Q: What is the target, and where does the binder sit?

A: It is a nucleotidyltransferase domain-containing protein from Archaeoglobus sp. The site is mostly helical, with some strand and loop, and mixes hydrophobic and charged side chains. The structures and binding changes here all come from computation, not measurement.

Q: The target sequence is: MTTDVRAHTVDESEREKIVKKLTEVLRGKEEVIFAYLHGSFLTGNFRDVDVAVYLTESKDVSYELNLEVELKEILKLPVDVRILNSAPLSFRFNVIKNGLILFSRDERARSEFESKTISEYHDFAYFRKRYRREALGI

The starting design, an 81-residue minibinder, is: QSSDEDDDDERERRRSMRRKILKNIAYLIWEINEFKAFLEDFDDGGDDDDDEDTIESAEAYLAELKQHLKKDLDLLRKVDQ

Computed backbone of the complex, before any changes:
């Protein structure tokens, strides 16, 4: 959980400015191949601006934290950054399904990432649904 | 003087890093437990060919999750030092 627990709201004009600025900053980072905005910022009130990034190579939590600090200073809003490269499958799928692509500098890499994630998730989702139906006697 | 502000910034950065590592660990543990539960049930009863491919994929993914968890636990120990 972030340190700022207050929910925020912005009108559509302010939302568009935030998305544009976020995109500009992230596009300037050569290691970021593509990025998504996700979470409640897209749908209404939000505690954080949730950002997911796919990098040229996976990095550790220090990268996420450094980027969060930089983006918070720029946007004046709390930001949560997650690296997609090795994130859990359920998280990756949710970002693809419900997120907004900010930019991509390599559409082949993004297409491969999305196709792999969707395929893996569907295989396990079918398996999980069948298991729950059988286990619960529904 | 400047050391006091640097110390406060360093403590806040370490607390923030610790929170992120713990959050990542929580995601990994949750997903590990989900896949372990499904695999244990199927060891007793699955004999569909499609189930075997899915089981093998789930076993590989579970191993990947455990490797990532080990890396995050090691990182947490370093942060706590």
């Amino acid at each position: 959980m972030t340190t700022d627990v207050r929910a925020h709201t912005v009108d559509e004009s302010e939302r568009e400015k935030i998305v544009k600025k976020l995109t500009e900053v992230l596009r300037g980072k050569e290691e970021v191949i593509f990025a998504y905005l996700h979470g409640s910022f897209l749908t209404g009130n939000f505690r954080d601006v949730d950002v997911a990034v796919y990098l040229t190579e996976s990095k550790d939590v220090s990268y996420e934290l450094n980027l969060e600090v930089e983006l918070k200073e720029i946007l004046k809003l709390p930001v949560d950054v997650r690296i997609l490269n090795s994130a859990p499958l359920s998280f990756r799928f949710n970002v693809i399904k419900n997120g907004l692509i900010l930019f991509s500098r390599d559409e082949r890499a993004r297409s491969e990432f999305e196709s792999k994630t969707i395929s893996e998730y569907h295989d396990f989702a079918y398996f999980r649904k069948r298991y729950r139906r059988e286990a619960l006697g529904i | 003087q400047s050391s006091d502000e640097d110390d406060d910034d360093e403590r806040e950065r370490r607390r923030s890093m610790r929170r992120k590592i713990l959050k990542n660990i929580a995601y990994l543990i949750w997903e590990i437990n989900e896949f372990k539960a499904f695999l244990e049930d199927f060891d007793d009863g699955g004999d569909d060919d499609d189930d075997e491919d899915t089981i093998e994929s789930a076993e590989a993914y579970l191993a990947e999750l455990k490797q990532h968890l080990k890396k995050d636990l090691d990182l947490l120990r370093k942060v706590d030092q």

How does a mutant with the binder swaps R13K and T54E fare?

A: It ranks lower than the start. In the binder's first helix, Arg13 lies against target Leu65 and hydrogen-bonds to Asn66, while lysine only grazes Leu65. In the second helix, Thr54 touches target Phe124 and Phe127, and glutamate keeps only Phe127. Either swap could be responsible.

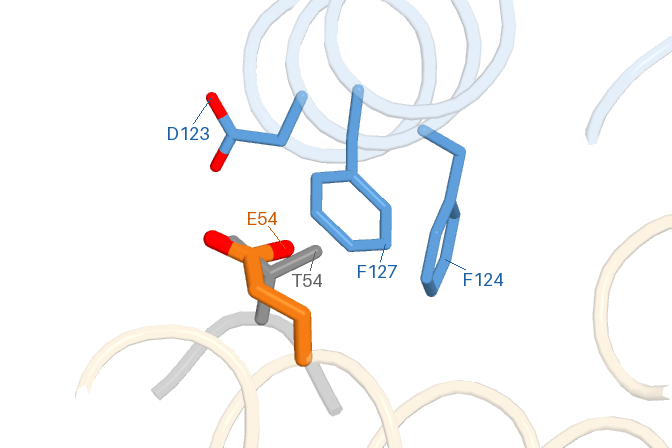
T54E near target Asp123, Phe124 and Phe127, with the old side chain gray, the new one orange and target residues blue. Dashes in these pictures mark polar contacts in a single prediction; the text goes by what most predictions agree on, which may be fewer bonds.

Q: What about K20E with A58L?

A: That is a large predicted loss, with no reliable binding pose. Binder Lys20 forms salt bridges with target Glu64, Glu68 and Asp80, which would probably repel a glutamate. Leucine may also crowd target Phe124, where Ala58 rests. The two effects cannot be separated.

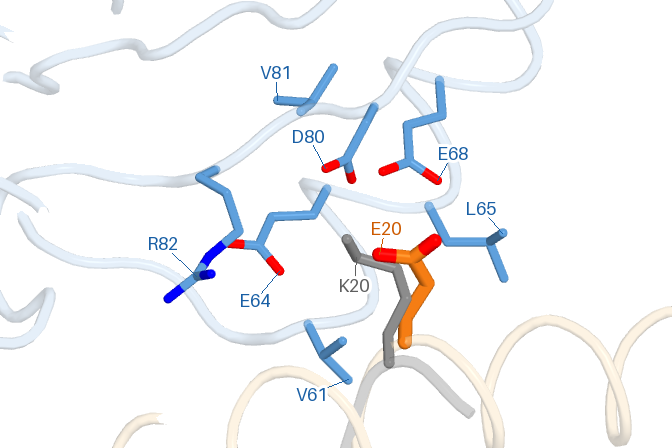
K20E with target Glu64, Glu68, Asp80 and their neighbors.

Q: And E31G with D41E?

A: This mutant is predicted to be strongly deleterious, and its placement is uncertain. Binder Glu31 touches target Pro88 and hydrogen-bonds to Ser90 and the Leu89 backbone. Glycine removes that side chain and may loosen the first helix, though altering Asp41, which meets target Tyr131, could also contribute.

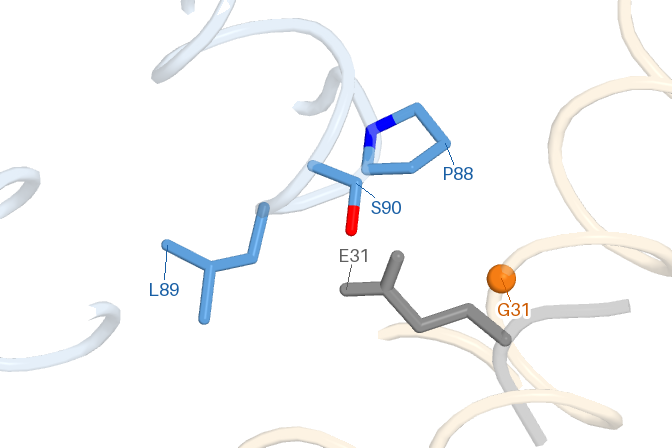
E31G beside target Pro88, Leu89 and Ser90.

Q: What does A37E do?

A: It outperforms the start in silico and becomes the current lead. Neither alanine nor glutamate at this first-helix position touches the target consistently, so contacts do not explain the gain.

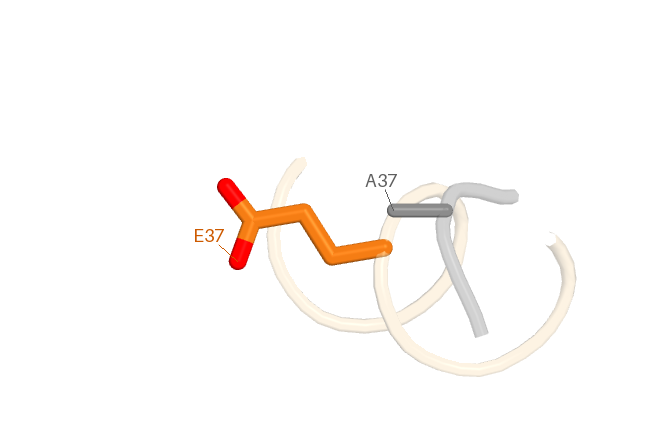
A37E, with no target residue close enough to draw.

Q: How does D51S compare?

A: It is predicted to be neutral and is not kept. Asp51, in the binder's second helix, touches target Phe127 and pairs with Arg130. Serine only brushes Phe127, suggesting that the salt bridge is dispensable.

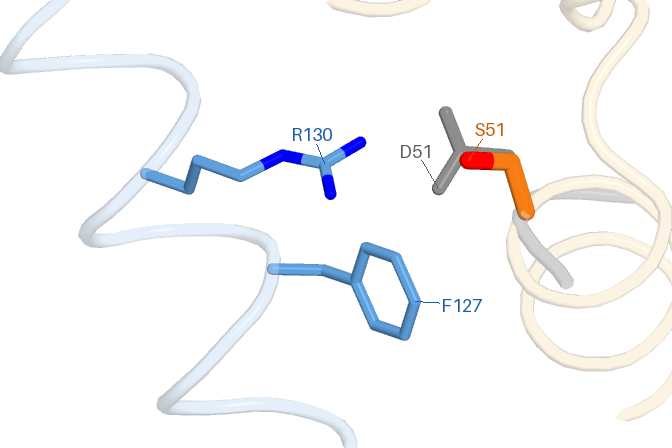
D51S near target Phe127 and Arg130.

Q: What happens with A58S?

A: It ranks far lower. Binder Ala58 rests against target Phe124, but serine makes no lasting contact, and binder Thr54 loses that ring too. A polar hydroxyl probably suits this aromatic surface less than alanine's methyl group does.

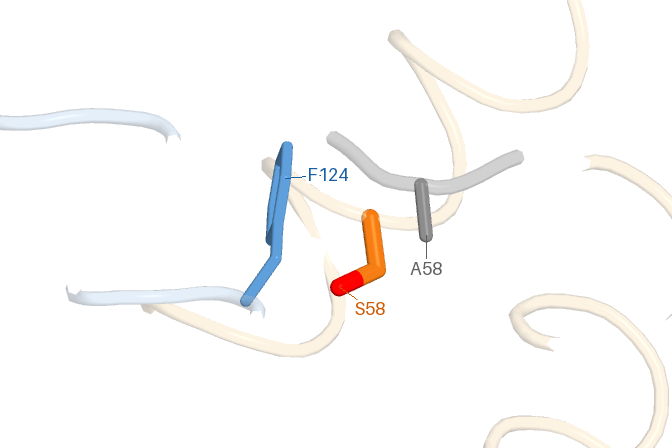
A58S beside target Phe124.

Q: And R13F with T54R?

A: The pair underperforms in silico. Phe13 keeps the contact with target Leu65 but cannot hydrogen-bond to Asn66, and Arg54 touches target Phe127 without Phe124. This echoes the earlier mutant at these positions, again without isolating either swap.

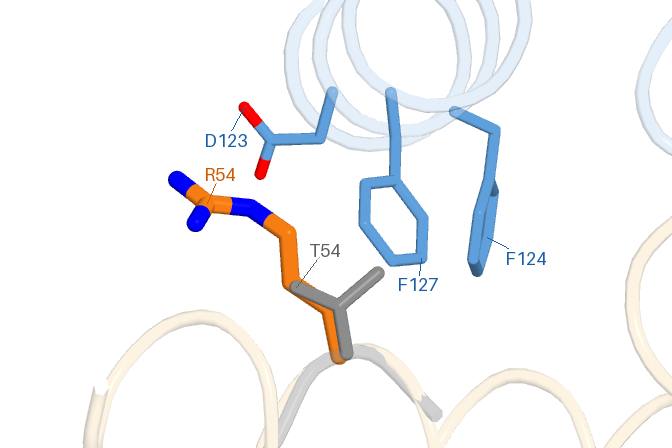
T54R near target Asp123, Phe124 and Phe127.

Q: What about N24D with A58K?

A: The predicted loss is large. In the first helix, Asp24 turns asparagine's hydrogen bond with target Arg82 into a salt bridge. Lys58 reaches target Asp123 as well as Phe124, but binder Thr54 loses Phe124 and Asp51 loses Phe127. The long lysine may push the second helix away, although Asp24 cannot be cleared.

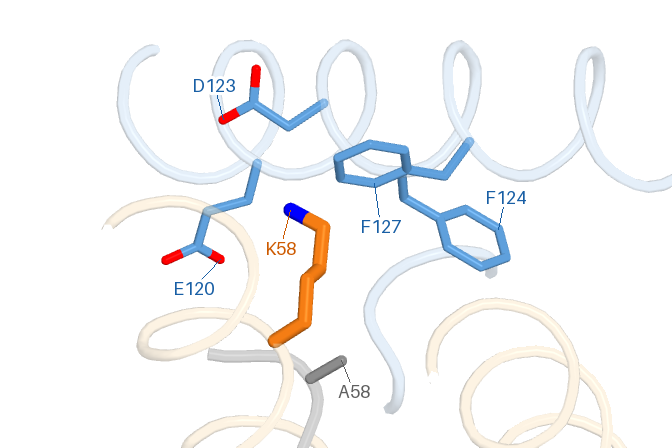
A58K among target Glu120, Asp123, Phe124 and Phe127.

Q: How does A58G do?

A: It is predicted to be strongly deleterious. Glycine hardly reaches target Phe124, and binder Thr54 again loses that ring. With the serine result, this suggests that alanine supplies a close nonpolar fit, perhaps also steadying the helix.

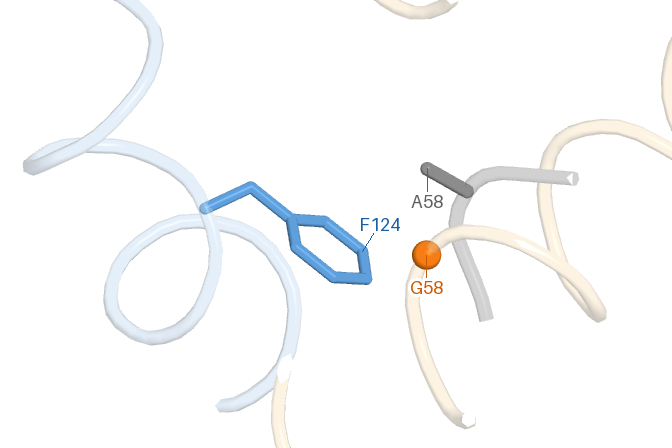
A58G beside target Phe124.

Q: And Y61L?

A: It ranks far below the current lead. Tyr61, in the binder's second helix, lies against target Leu89 and hydrogen-bonds to its backbone. Leucine has no hydroxyl and meets target Glu120 instead. The pose shifts, and binder Phe42 and Asp51 lose target Phe127, so the tyrosine probably helps fix the binder's orientation.

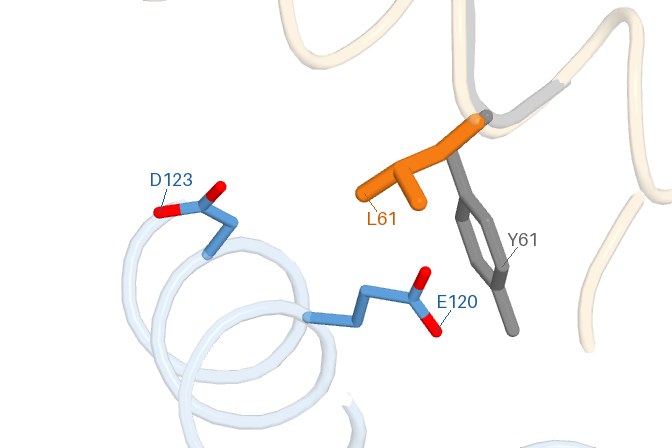
Y61L near target Glu120 and Asp123, with the old binder laid onto the new pose.

Q: What comes of E34D with D44K?

A: This is a predicted gain, and both first-helix swaps join A37E in the current lead. The shorter Asp34 keeps glutamate's salt bridge to target Arg128 while lying less closely against it. Lys44 grazes target Tyr131, where aspartate had no stable contact. Binder Lys20 and Lys23 also no longer sit near the like-charged target Arg82, which may help. Neither swap can be credited alone.

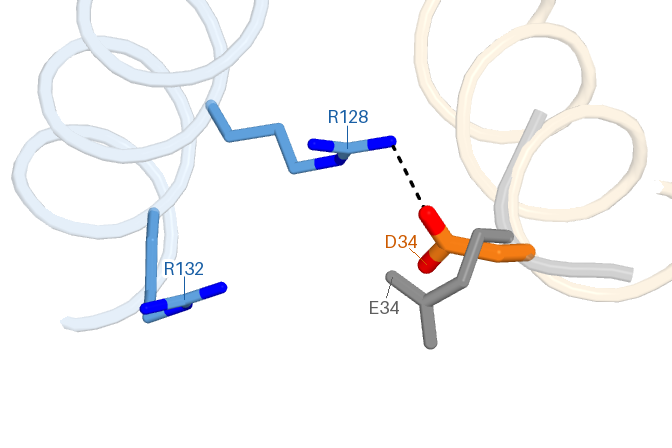
E34D near target Arg128 and Arg132.

Q: What about F42V?

A: It ranks about level, so the current lead stands. Phe42, in the binder's first helix, touches target Phe127, and valine touches Tyr131 instead. One hydrophobic contact may substitute for the other.

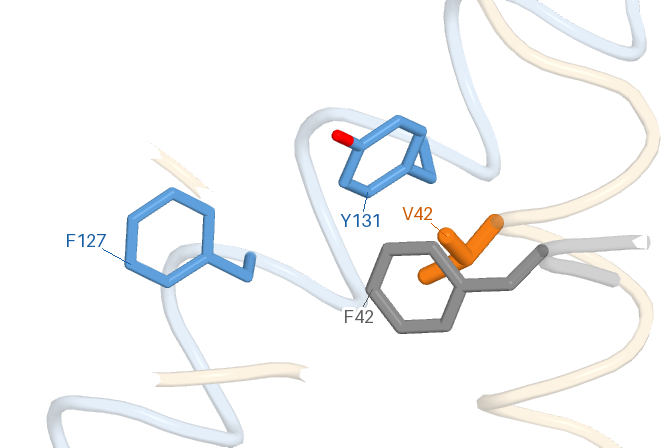
F42V near target Phe127 and Tyr131.

Q: How does N24H fare?

A: It is predicted to be beneficial and is added to the current lead. Binder Asn24 by now lies against target Arg82 and hydrogen-bonds to it and Glu64. Histidine keeps all this and also reaches Val61, while binder Lys20 gains target Leu65. The ring seems to add packing without sacrificing polar partners.

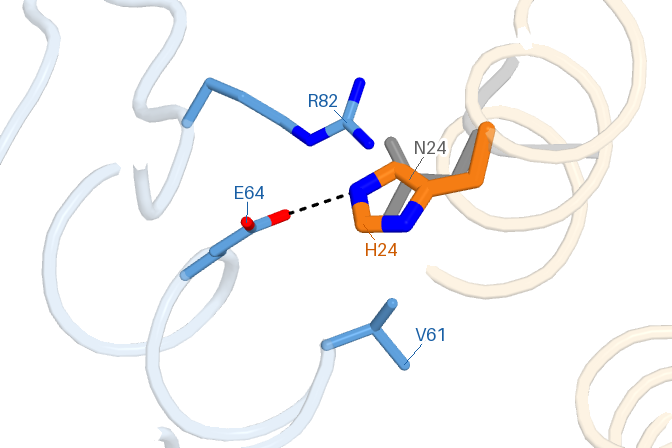
N24H among target Val61, Glu64 and Arg82.

Q: And D41N?

A: There is no clear predicted change, and the swap is dropped. Binder Asp41 rests against target Tyr131, with a backbone hydrogen bond. Asparagine makes only glancing contact, and binder Ile21 loses target Val61, apparently at little cost.

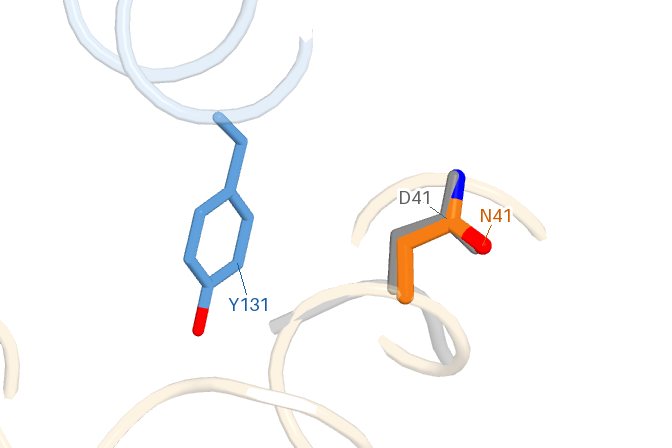
D41N beside target Tyr131.

Q: What does T54Y do?

A: It is neutral in silico and is not adopted. Tyrosine keeps target Phe127 and trades Phe124 for Asp123, while binder Ile21 loses target Val61. Losing Phe124 at position 54 therefore seems insufficient to explain the earlier predicted losses.

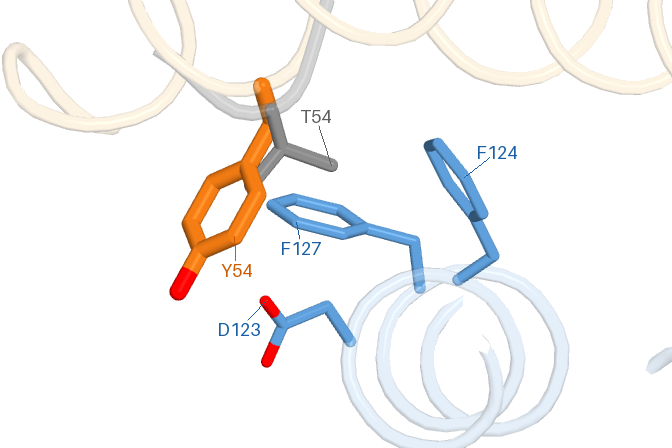
T54Y near target Asp123, Phe124 and Phe127.

Q: What about D48E?

A: It ranks alongside the current lead, which stays. Neither acid holds a target contact from this binder loop. Binder Ile21 again loses target Val61 without evident penalty.

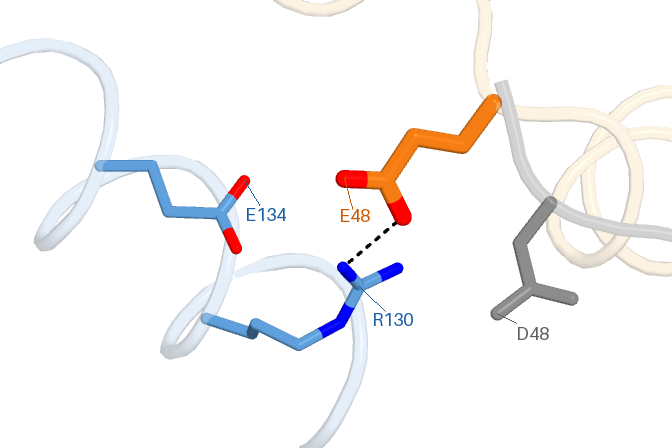
D48E near target Arg130 and Glu134.

Q: And Y27M with T54Y?

A: The pair is predicted to be neutral and is not retained. In the first helix, Tyr27 touches target Phe91, and methionine adds Pro88. Tyr54 keeps only target Phe127. Elsewhere, binder Tyr61 gains target Phe124 as Phe38 loses it, and Glu31 loses Pro88, so the changes may cancel.

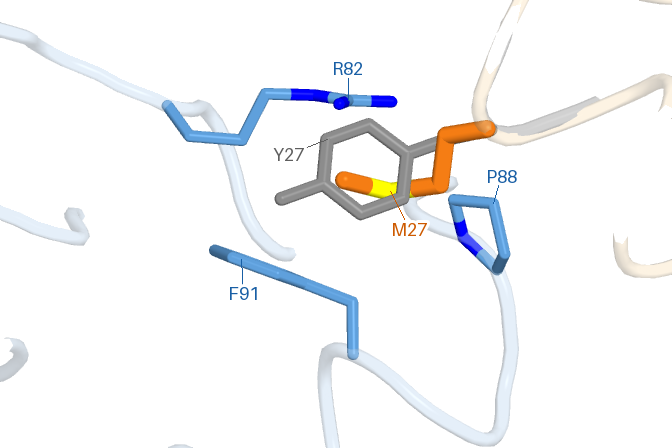
Y27M near target Arg82, Pro88 and Phe91.

Q: Which design is best overall?

A: The one carrying N24H, E34D, A37E and D44K. It ranks far higher than the start, with a confidently predicted interface.

Its sequence is: QSSDEDDDDERERRRSMRRKILKHIAYLIWEINDFKEFLEDFDKGGDDDDDEDTIESAEAYLAELKQHLKKDLDLLRKVDQ

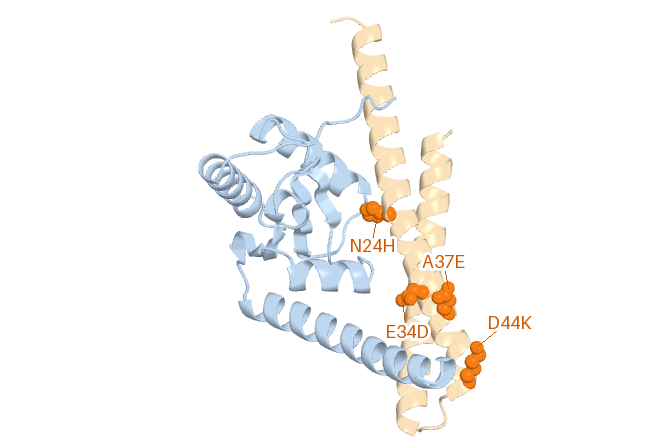
The whole final complex, target pale blue and binder pale orange, with side chains that differ from the start as orange spheres.

Q: What does this target want from a binder?

A: The predictions most clearly favor a small nonpolar alanine at binder position 58 against target Phe124, a tyrosine at 61 bonding to the target's Leu89 backbone, and a histidine at 24 spanning target Val61, Glu64 and Arg82. They disfavor serine or glycine at 58 and leucine at 61. Bulky residues at 58 also look risky, though they appear only in paired swaps.

Paired swaps likewise support keeping binder Lys20 at the target's acidic patch, Glu31 at its Ser90 and Arg13 at its Asn66, and avoiding charge at binder position 54. The best design also has an acid at 34 facing target Arg128, along with Glu37 and Lys44, whose roles are unclear.

Binder Met17, Phe35 and Phe38 supply hydrophobic contacts but are untested. Positions 41, 42, 48 and 51 tolerate the swaps tried, as do 54 with tyrosine and, alongside it, 27 with methionine.